Sequence variants of a minibinder against bacterial inorganic diphosphatase

The starting design is a 64-residue minibinder that rests three helices and a connecting loop against a bacterial inorganic diphosphatase.

Target sequence: MSIDEDRDQLHRDGRCDVVVEIPRGSRNKYEASEDGEIWFDRRLGGPAGFPGDYGYVIGSDGEDGDALDALVLLEEATFPGVHMRCRVIGAFALQVGDIAETKLIVVPETDHHADHLQDLTDLPPAFLDELGAFFTAYRMLETVSVSVGERLDRAAALDVLVAGQG

Starting design: MNLSAEELLEIAQENGLTPEEFKTELYAYIAENGYDAENLYIEFSLFIKLLTGFLREVYRRAQQ

Co-folded model of the target and the binder:
């Protein structure tokens, strides 16, 4: 199916479109406007670049009222404003006060080197530990207290993605 | 018991480590290890190693 697929059906199928705001390795966040302009937003609060491309999921709504965030697992950065159709493999949910901040973990659906990744448990346990530590520490470096993040398998992550559709 | 960095961070917060103290003390730890968290890029794996080391030291102090 093409980019003009029904958004609700796309999400029910465990697929989503991510707009990149933070390229892999970056400490800078950019903002991509709907008309295609790319603006520098800010330098992020942590010393490490992100471990993948990071951005928001088009047509989603998280518990905090903003679009859901996604970390795209890939070995080479793309660029701010890149649109990427991805497959969801799981999520990390950070608890900030009464609100869950969910970070979807996704892979580009056209990157066939990632075909073996279908669920979070397909990733090395040590890498999952590193991702959880990163997300938690990153929020603390933004001066926000967080509870230990919950790891969501693919099915639970899809429930969050679908719940964010209307 | 081999606690994860996430578990160590939660325990540190339960023991009163604030986000501001976390940042200040972590950056000091990174500097003691020869890096400059404010001005130099730190590769992801190295950051996780430094973070974990810092949190283990915080945990160890809390046991005394």
């Amino acid at each position: 199916m093409s980019i003009d697929e029904d958004r609700d059906q796309l999400h029910r199928d465990g697929r989503c479109d991510v707009v990149v705001e933070i390229p892999r390795g970056s400490r800078n966040k950019y903002e991509a406007s709907e008309d295609g302009e790319i603006w520098f937003d800010r330098r992020l609060g942590g010393p490490a670049g992100f471990p993948g491309d990071y951005g928001y999921v088009i047509g989603s709504d998280g518990e905090d009222g903003d679009a859901l965030d996604a970390l795209v697992l890939l070995e080479e950065a793309t660029f701010p404003g890149v649109h990427m159709r991805c497959r969801v493999i799981g999520a990390f949910a950070l608890q900030v006060g009464d609100i869950a901040e969910t970070k979807l973990i996704v892979v580009p659906e056209t990157d066939h080197h990632a075909d073996h990744l279908q669920d979070l448990t397909d990733l090395p346990p040590a890498f999952l530990d590193e991702l959880g530590a990163f997300f938690t520490a990153y929020r603390m470096l933004e001066t926000v207290s967080v509870s230990v993040g919950e790891r969501l398998d693919r099915a639970a992550a899809l429930d969050v993605l679908v719940a964010g559709q209307g | 018991m081999n606690l994860s960095a996430e578990e160590l961070l939660e325990i540190a917060q339960e023991n009163g480590l604030t986000p501001e103290e976390f940042k200040t003390e972590l950056y000091a730890y990174i500097a003691e290890n020869g890096y400059d968290a404010e001005n130099l890029y730190i590769e992801f794996s190295l950051f996780i190693k430094l973070l974990t080391g810092f949190l283990r030291e915080v945990y160890r102090r809390a046991q005394q």

All structures, and all verdicts on whether binding rises, falls or holds, are computed rather than measured.

Binder residues L9, F22, F44, F47, I48 and L51 cover a largely nonpolar helical face of the target between E130 and L141. On one side, helix 1 reaches target V148 and R151. On the other, the loop between helices 2 and 3 lies along target G25, R43, P47 and G49. Each trial mutates the running best, initially the starting design.

Trial 1. Y41L replaces a loop tyrosine that lies against target G25 and G49. With this mutation, the target is predicted to find the binder a far looser partner. The variant cannot be placed reliably, so its contacts are unknown. The ring may help seat the loop in this version of the binder.

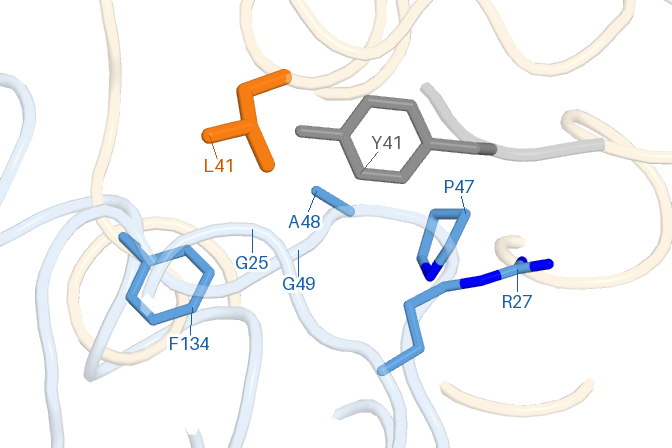
Y41L, overlaid on the earlier pose near target G25, R27 and G49, with the old side chain gray, the new one orange and target residues blue. Here and below, any dashes link polar atoms that lie close in one sampled model; the text follows the consensus of the predictions, so the two can differ.

Trial 2. T18W/F44M changes a loop threonine that grazes target M140 and a helix 3 phenylalanine set against target P51, E130 and F134. The pair would seem to leave predicted affinity far lower. No dependable pose emerges. Loss of the aromatic ring is a plausible cause, but the bulky tryptophan could also contribute.

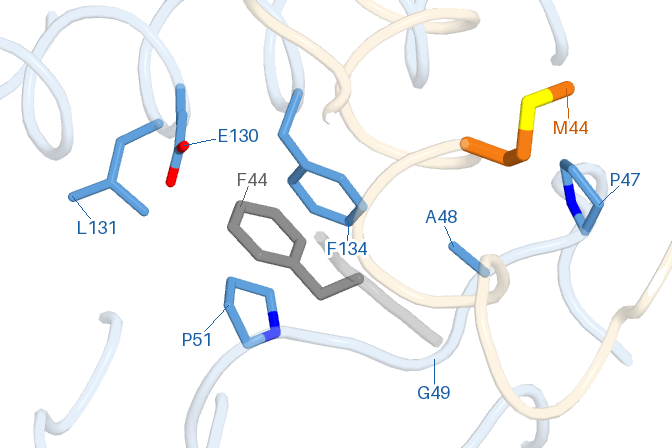
F44M, overlaid on the earlier pose near target P51, E130 and F134.

Trial 3. I42F/F44Y adds a hydroxyl to the same ring and replaces binder I42, which contacts target P47 and shares a backbone hydrogen bond with it. Against the target, this makes for a worse predicted binder. The pose shifts: F42 leaves P47 for target R24, G25 and P51, Y44 bonds to the backbone of target G49, and binder L9 loses target T136 and M140. The new contacts apparently do not repay the displacement.

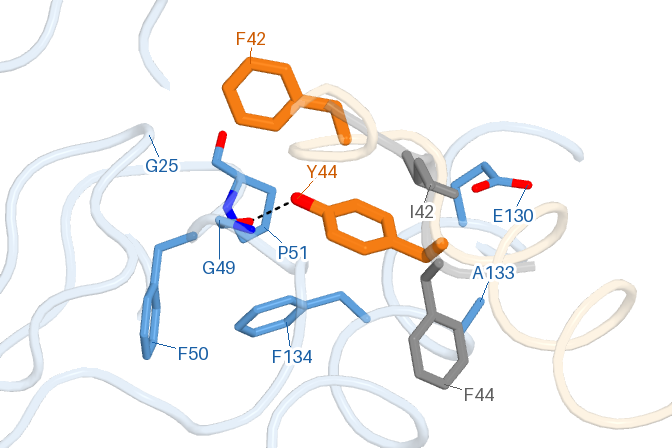
I42F/F44Y near target G25, G49, P51 and F134, with the old binder overlaid on the new pose.

Trial 4. L40D replaces a loop leucine that only brushes target R27 and P47. After this mutation, computed affinity is higher, and the variant becomes the running best. The backbone of D40 hydrogen-bonds to target R27, while binder S4 and L9 gain contacts with target D129 and A137, respectively. An acidic residue probably suits the arginine's surroundings better than a little-used hydrophobic one, although no salt bridge appears.

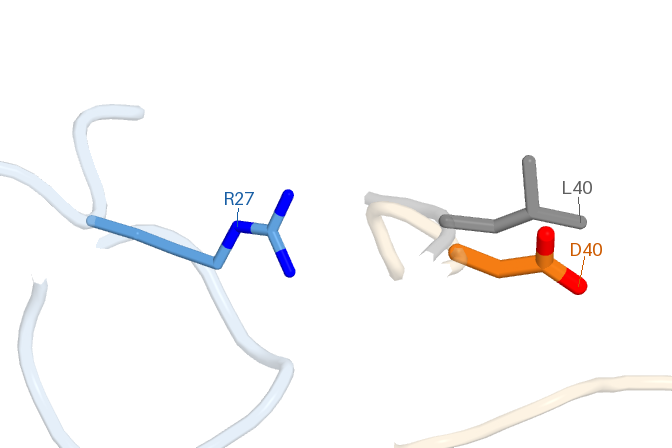
L40D beside target R27.

Trial 5. Q13Y/N39Q alters a helix 1 glutamine that touches target M140 and bonds to the backbone of target V146, along with a loop asparagine at the fringe of target R27 and R43. With both installed, the target is expected to find the binder a looser partner. Y13 trades both contacts for target S147, and Q39 only skims R27. The ring may fit poorly beside M140, though its effect is not isolated.

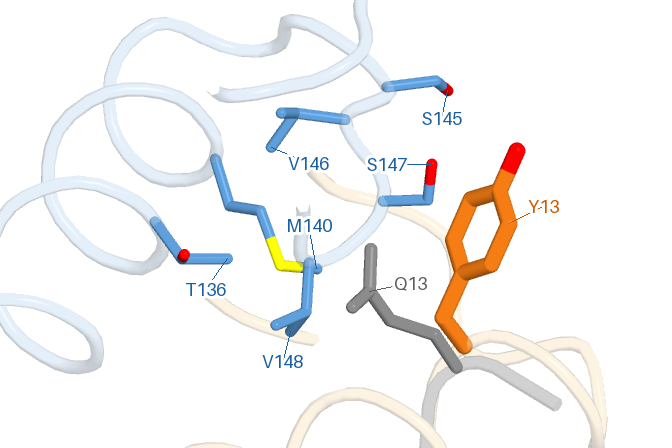
Q13Y near target M140, V146 and S147.

Trial 6. L17M/Y41L changes a loop leucine that grazes target M140, and the tyrosine that now contacts target G25, R27 and G49 and bonds to the G25 backbone. The pair appears to leave modelled affinity higher, and both mutations are carried forward. M17 remains peripheral and L41 rests on R27. Binder N39 gains a backbone hydrogen bond to R27, and binder L26 and F47 gain contact with target L141. The contrast with trial 1 suggests that leucine's value at position 41 depends on context, perhaps on the adjacent D40.

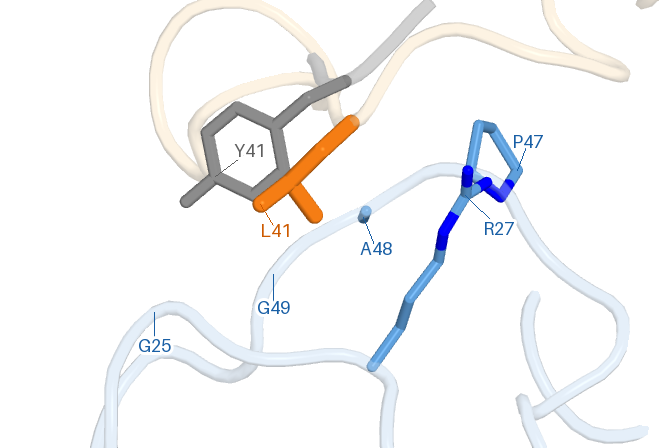
Y41L near target G25, R27 and G49.

Trial 7. E6D/L41Y shortens a helix 1 glutamate that touches target G132 and V148 and forms a salt bridge with target R151, and replaces the leucine on target R27. The result is an essentially unchanged binder in the prediction, and the running best stands. D6 keeps the salt bridge and remains near the like charge of target D129. Y41 recovers its former contacts, but binder N39 loses its bond to R27, so gains and losses may cancel.

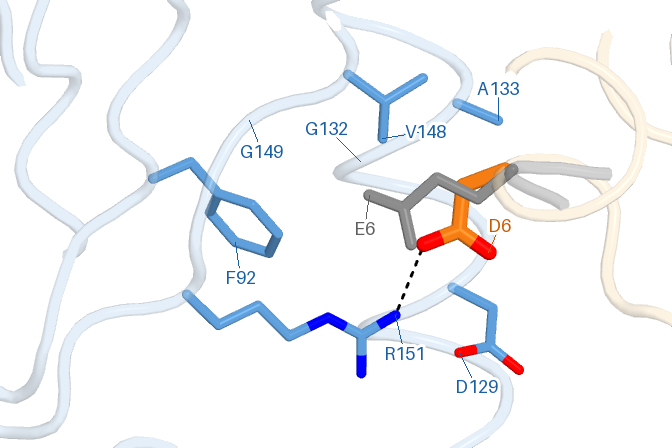
E6D near target D129, A133 and R151.

Trial 8. A37G/F44V trims a loop alanine on target P47 and the phenylalanine on target P51, E130 and F134. After these mutations, predicted affinity is far lower. V44 no longer reaches E130, and G37 makes only glancing contacts. Valine probably underfills the ring's space, while glycine may also loosen the loop.

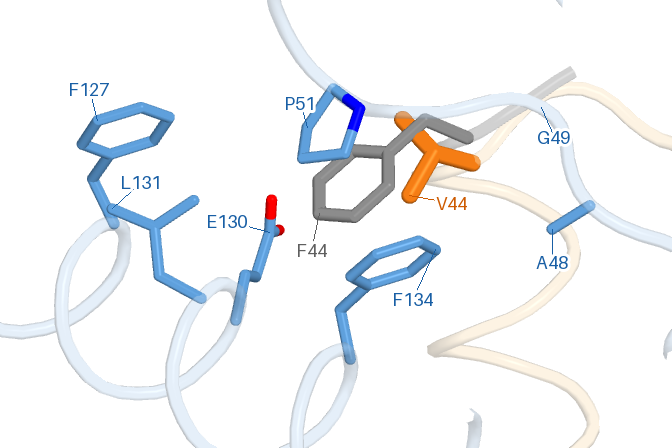
F44V near target P51, E130 and F134.

Trial 9. D40V/L41W replaces two loop residues that engage target R27, the first through its backbone and the second by packing. If both are introduced, the target is predicted to find a far looser partner. W41 still touches R27, but binder positions 39 and 40 lose their hydrogen bonds to it, and binder I42 loses its backbone bond to target G49. Disruption of this network is the likely cause.

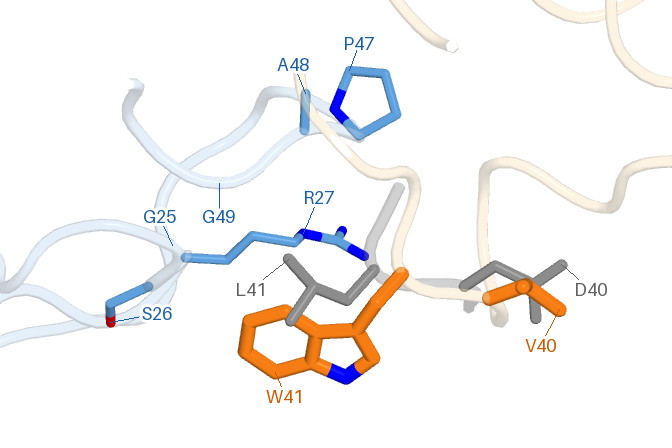
D40V/L41W near target R27, P47 and G49.

Trial 10. E10R reverses the charge of a helix 1 residue lying against target V148. It would seem to leave computed affinity about where it was, and is not retained. R10 keeps the contact, which suggests that the side chain's aliphatic stem matters more here than its charge.

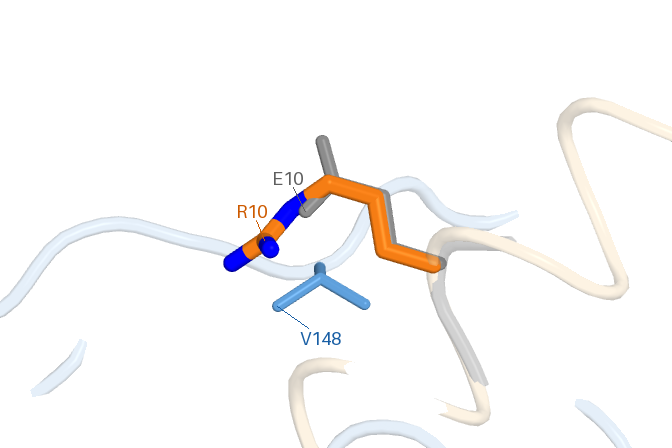
E10R beside target V148.

Trial 11. L41Y, now alone, replaces the leucine resting on target R27. Against the target, it makes for a worse predicted binder. Y41 bonds to the backbone of target G25, but binder S4 and L26 lose target D129 and L141, respectively. The ring may gain its local bond at the expense of the wider fit. This supports a role for leucine in trial 6, and hints that E6D offsets a cost in trial 7.

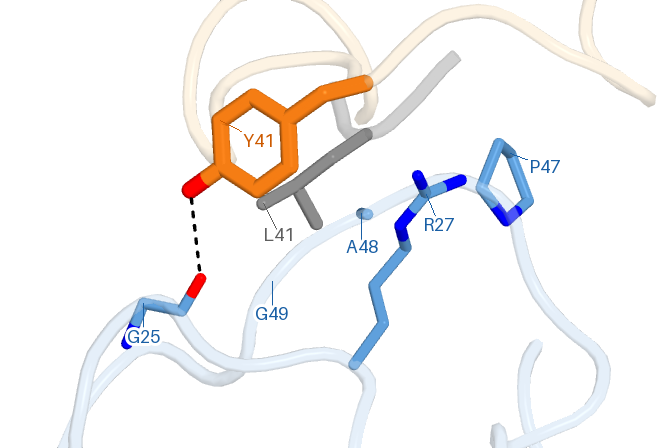
L41Y near target G25, R27 and G49.

Trial 12. E38H changes a loop residue whose backbone hydrogen-bonds to target R43. Afterward, modelled affinity is about the same, and the running best keeps E38. H38 makes the same bond, presumably because a main-chain interaction asks little of the side chain.

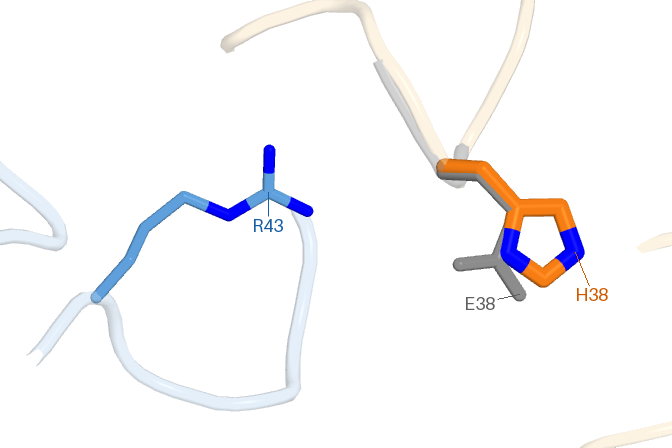
E38H beside target R43.

Trial 13. Q13I/L26F replaces the glutamine that contacts target M140 and bonds to the V146 backbone, and a helix 2 leucine on target L141. With this pair, the target is predicted to find a tighter partner, and the variant becomes the running best. I13 gives up the hydrogen bond but stays on M140, while F26 only brushes L141. A compact hydrophobic side chain may suit the methionine better than glutamine or the tyrosine of trial 5, but neither mutation can be credited separately.

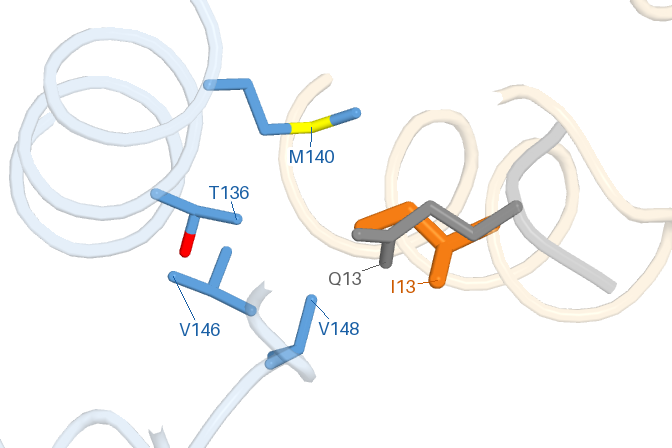
Q13I near target M140 and V146.

Trial 14. F44Y/I48Y changes two helix 3 residues that both touch target E130, with F44 also against target P51 and F134. The pair would seem to leave predicted affinity lower. Both tyrosines keep those contacts, and Y44 adds a hydrogen bond to the E130 backbone, so the contacts do not explain the decline. The cost of burying a polar hydroxyl is one possibility.

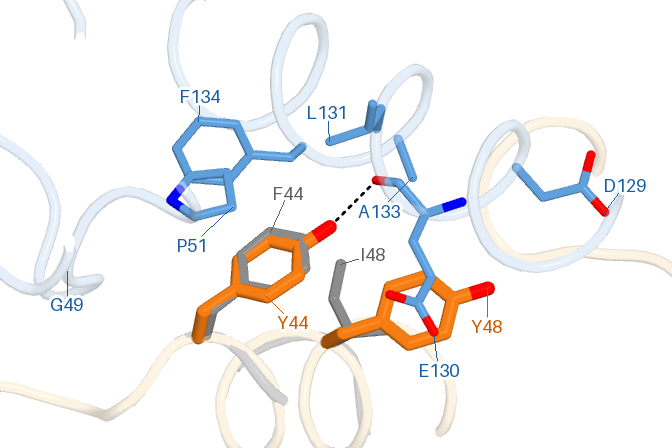
F44Y/I48Y near target P51, E130 and F134.

Trial 15. E10I/F47V replaces the glutamate on target V148 and a helix 3 phenylalanine spanning target P47, A48, F134 and L141. Together they make for a worse binder in the model. V47 retains only P47 and A48, I10 makes marginal contacts, and binder Y27 slips off target P47. Valine is probably too short to bridge the target's loop and helix, although E10I may share the cost.

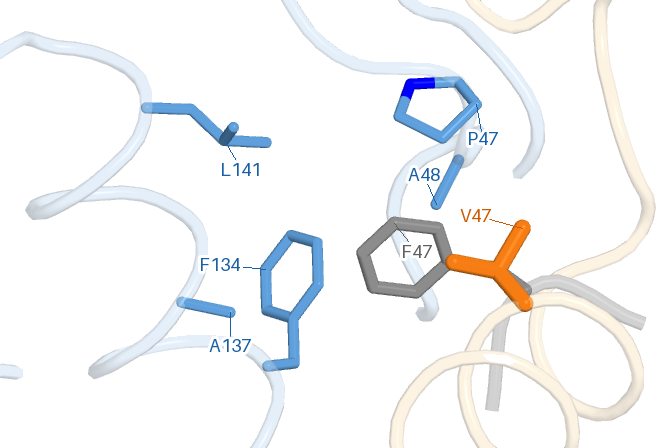
F47V near target P47, A48, F134 and L141.

Trial 16. E6N neutralizes the glutamate that pairs with target R151 and now lies against target D129, G132, A133 and V148. After the mutation, expected affinity is about the same, and the running best stands. N6 touches G132 and bonds to the A133 backbone. That bond and relief from repulsion by D129 may balance the lost salt bridge.

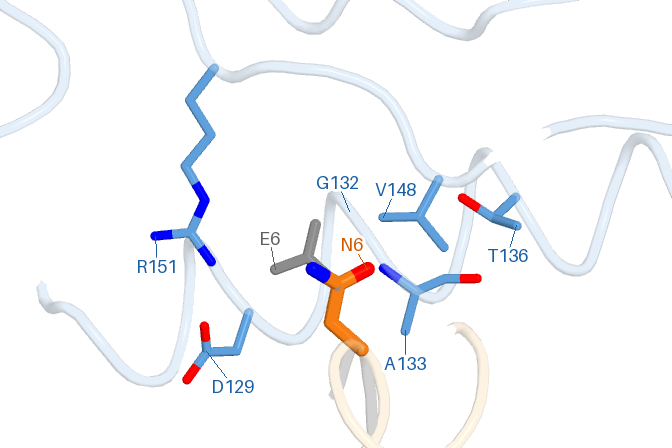
E6N near target D129, G132, A133 and R151.

Trial 17. S4K lengthens a serine near the binder's N terminus that touches target D129. With lysine there, the target is predicted to find an essentially unchanged partner, and S4 is kept. K4 contacts D129 without forming a salt bridge, and binder L9 regains target M140. A flexible lysine in a loop may gain little from an opposite charge that is merely nearby.

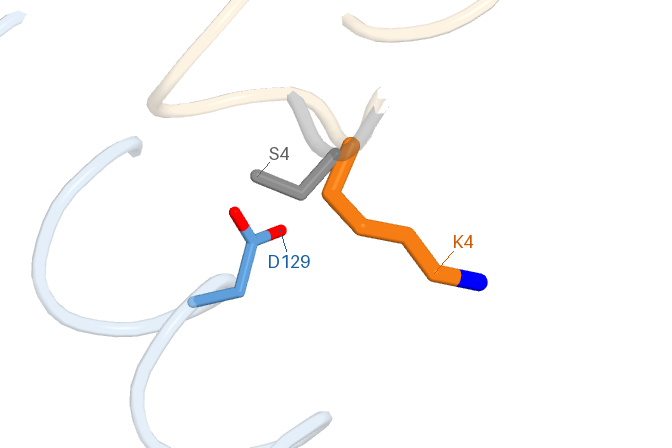
S4K beside target D129.

Trial 18. L41D/F44L replaces the leucine on target R27 and the phenylalanine on target P51, E130 and F134. These mutations appear to leave computed affinity far lower. D41 forms a salt bridge with target R43, but L44 keeps only F134, and binder I42 loses its backbone bond to target G49. The new charge pair seemingly cannot make up for poorer packing and a disturbed loop.

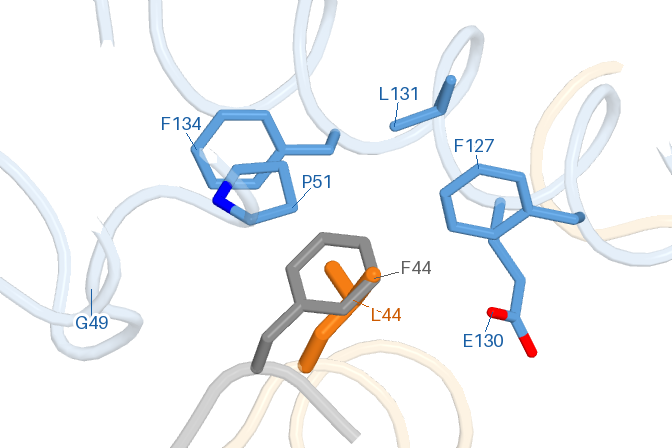
F44L near target P51, E130 and F134.

Trial 19. E6L puts a nonpolar side chain in place of the glutamate that sits near target D129 and pairs with target R151. Against the target, this makes for a binder of about the same predicted strength, and it is not retained. L6 preserves the packing while shedding both the salt bridge and the like-charge contact, and binder S4 gains a hydrogen bond to D129. As with E6N, the electrostatic changes may roughly cancel.

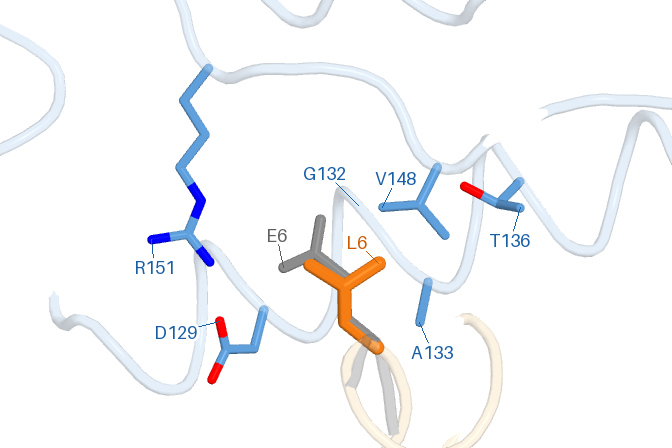
E6L near target D129, G132, V148 and R151.

The overall best is the design from trial 13, which carries Q13I/L17M/L26F/L40D/Y41L. It is predicted to bind far better than the starting design, and its interface is modelled with confidence.

Final design: MNLSAEELLEIAIENGMTPEEFKTEFYAYIAENGYDAENDLIEFSLFIKLLTGFLREVYRRAQQ

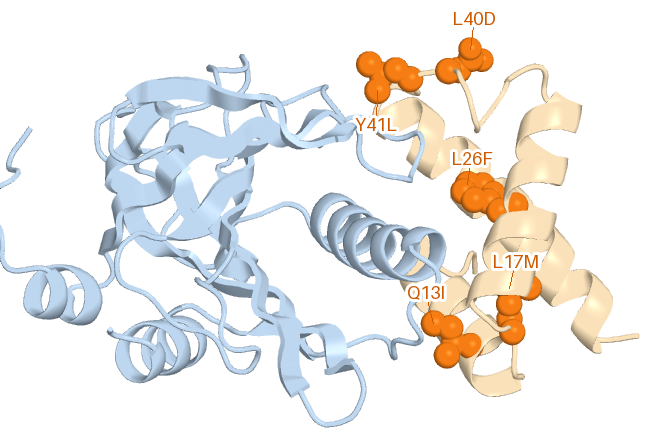
The final complex, with the target pale blue, the binder pale orange and the side chains that differ from the start as orange spheres.

The predictions favor a hydrophobic core with phenylalanine at binder positions 44 and 47, covering target P47, P51, F134 and L141. Every variant that replaces either ring fares worse, with the largest losses accompanying nonaromatic residues at 44, although each also carries a second mutation. Binder L9, P19, F22, Y27 and L51 extend this surface but are untested. Isoleucine at 13, against target M140, is favored together with phenylalanine at 26, while the contribution of M17 is unresolved.

In the binder's loop, the predictions favor aspartate at 40 and, alongside it, leucine at 41, with backbone hydrogen bonds running from positions 39 and 40 to target R27 and from I42 to target P47 and G49. Binder positions 4, 6, 10 and 38 tolerate the changes in charge that are tried. The changes to avoid are those that shrink the core rings, add bulk to this loop, or buy a single polar contact at the expense of packing.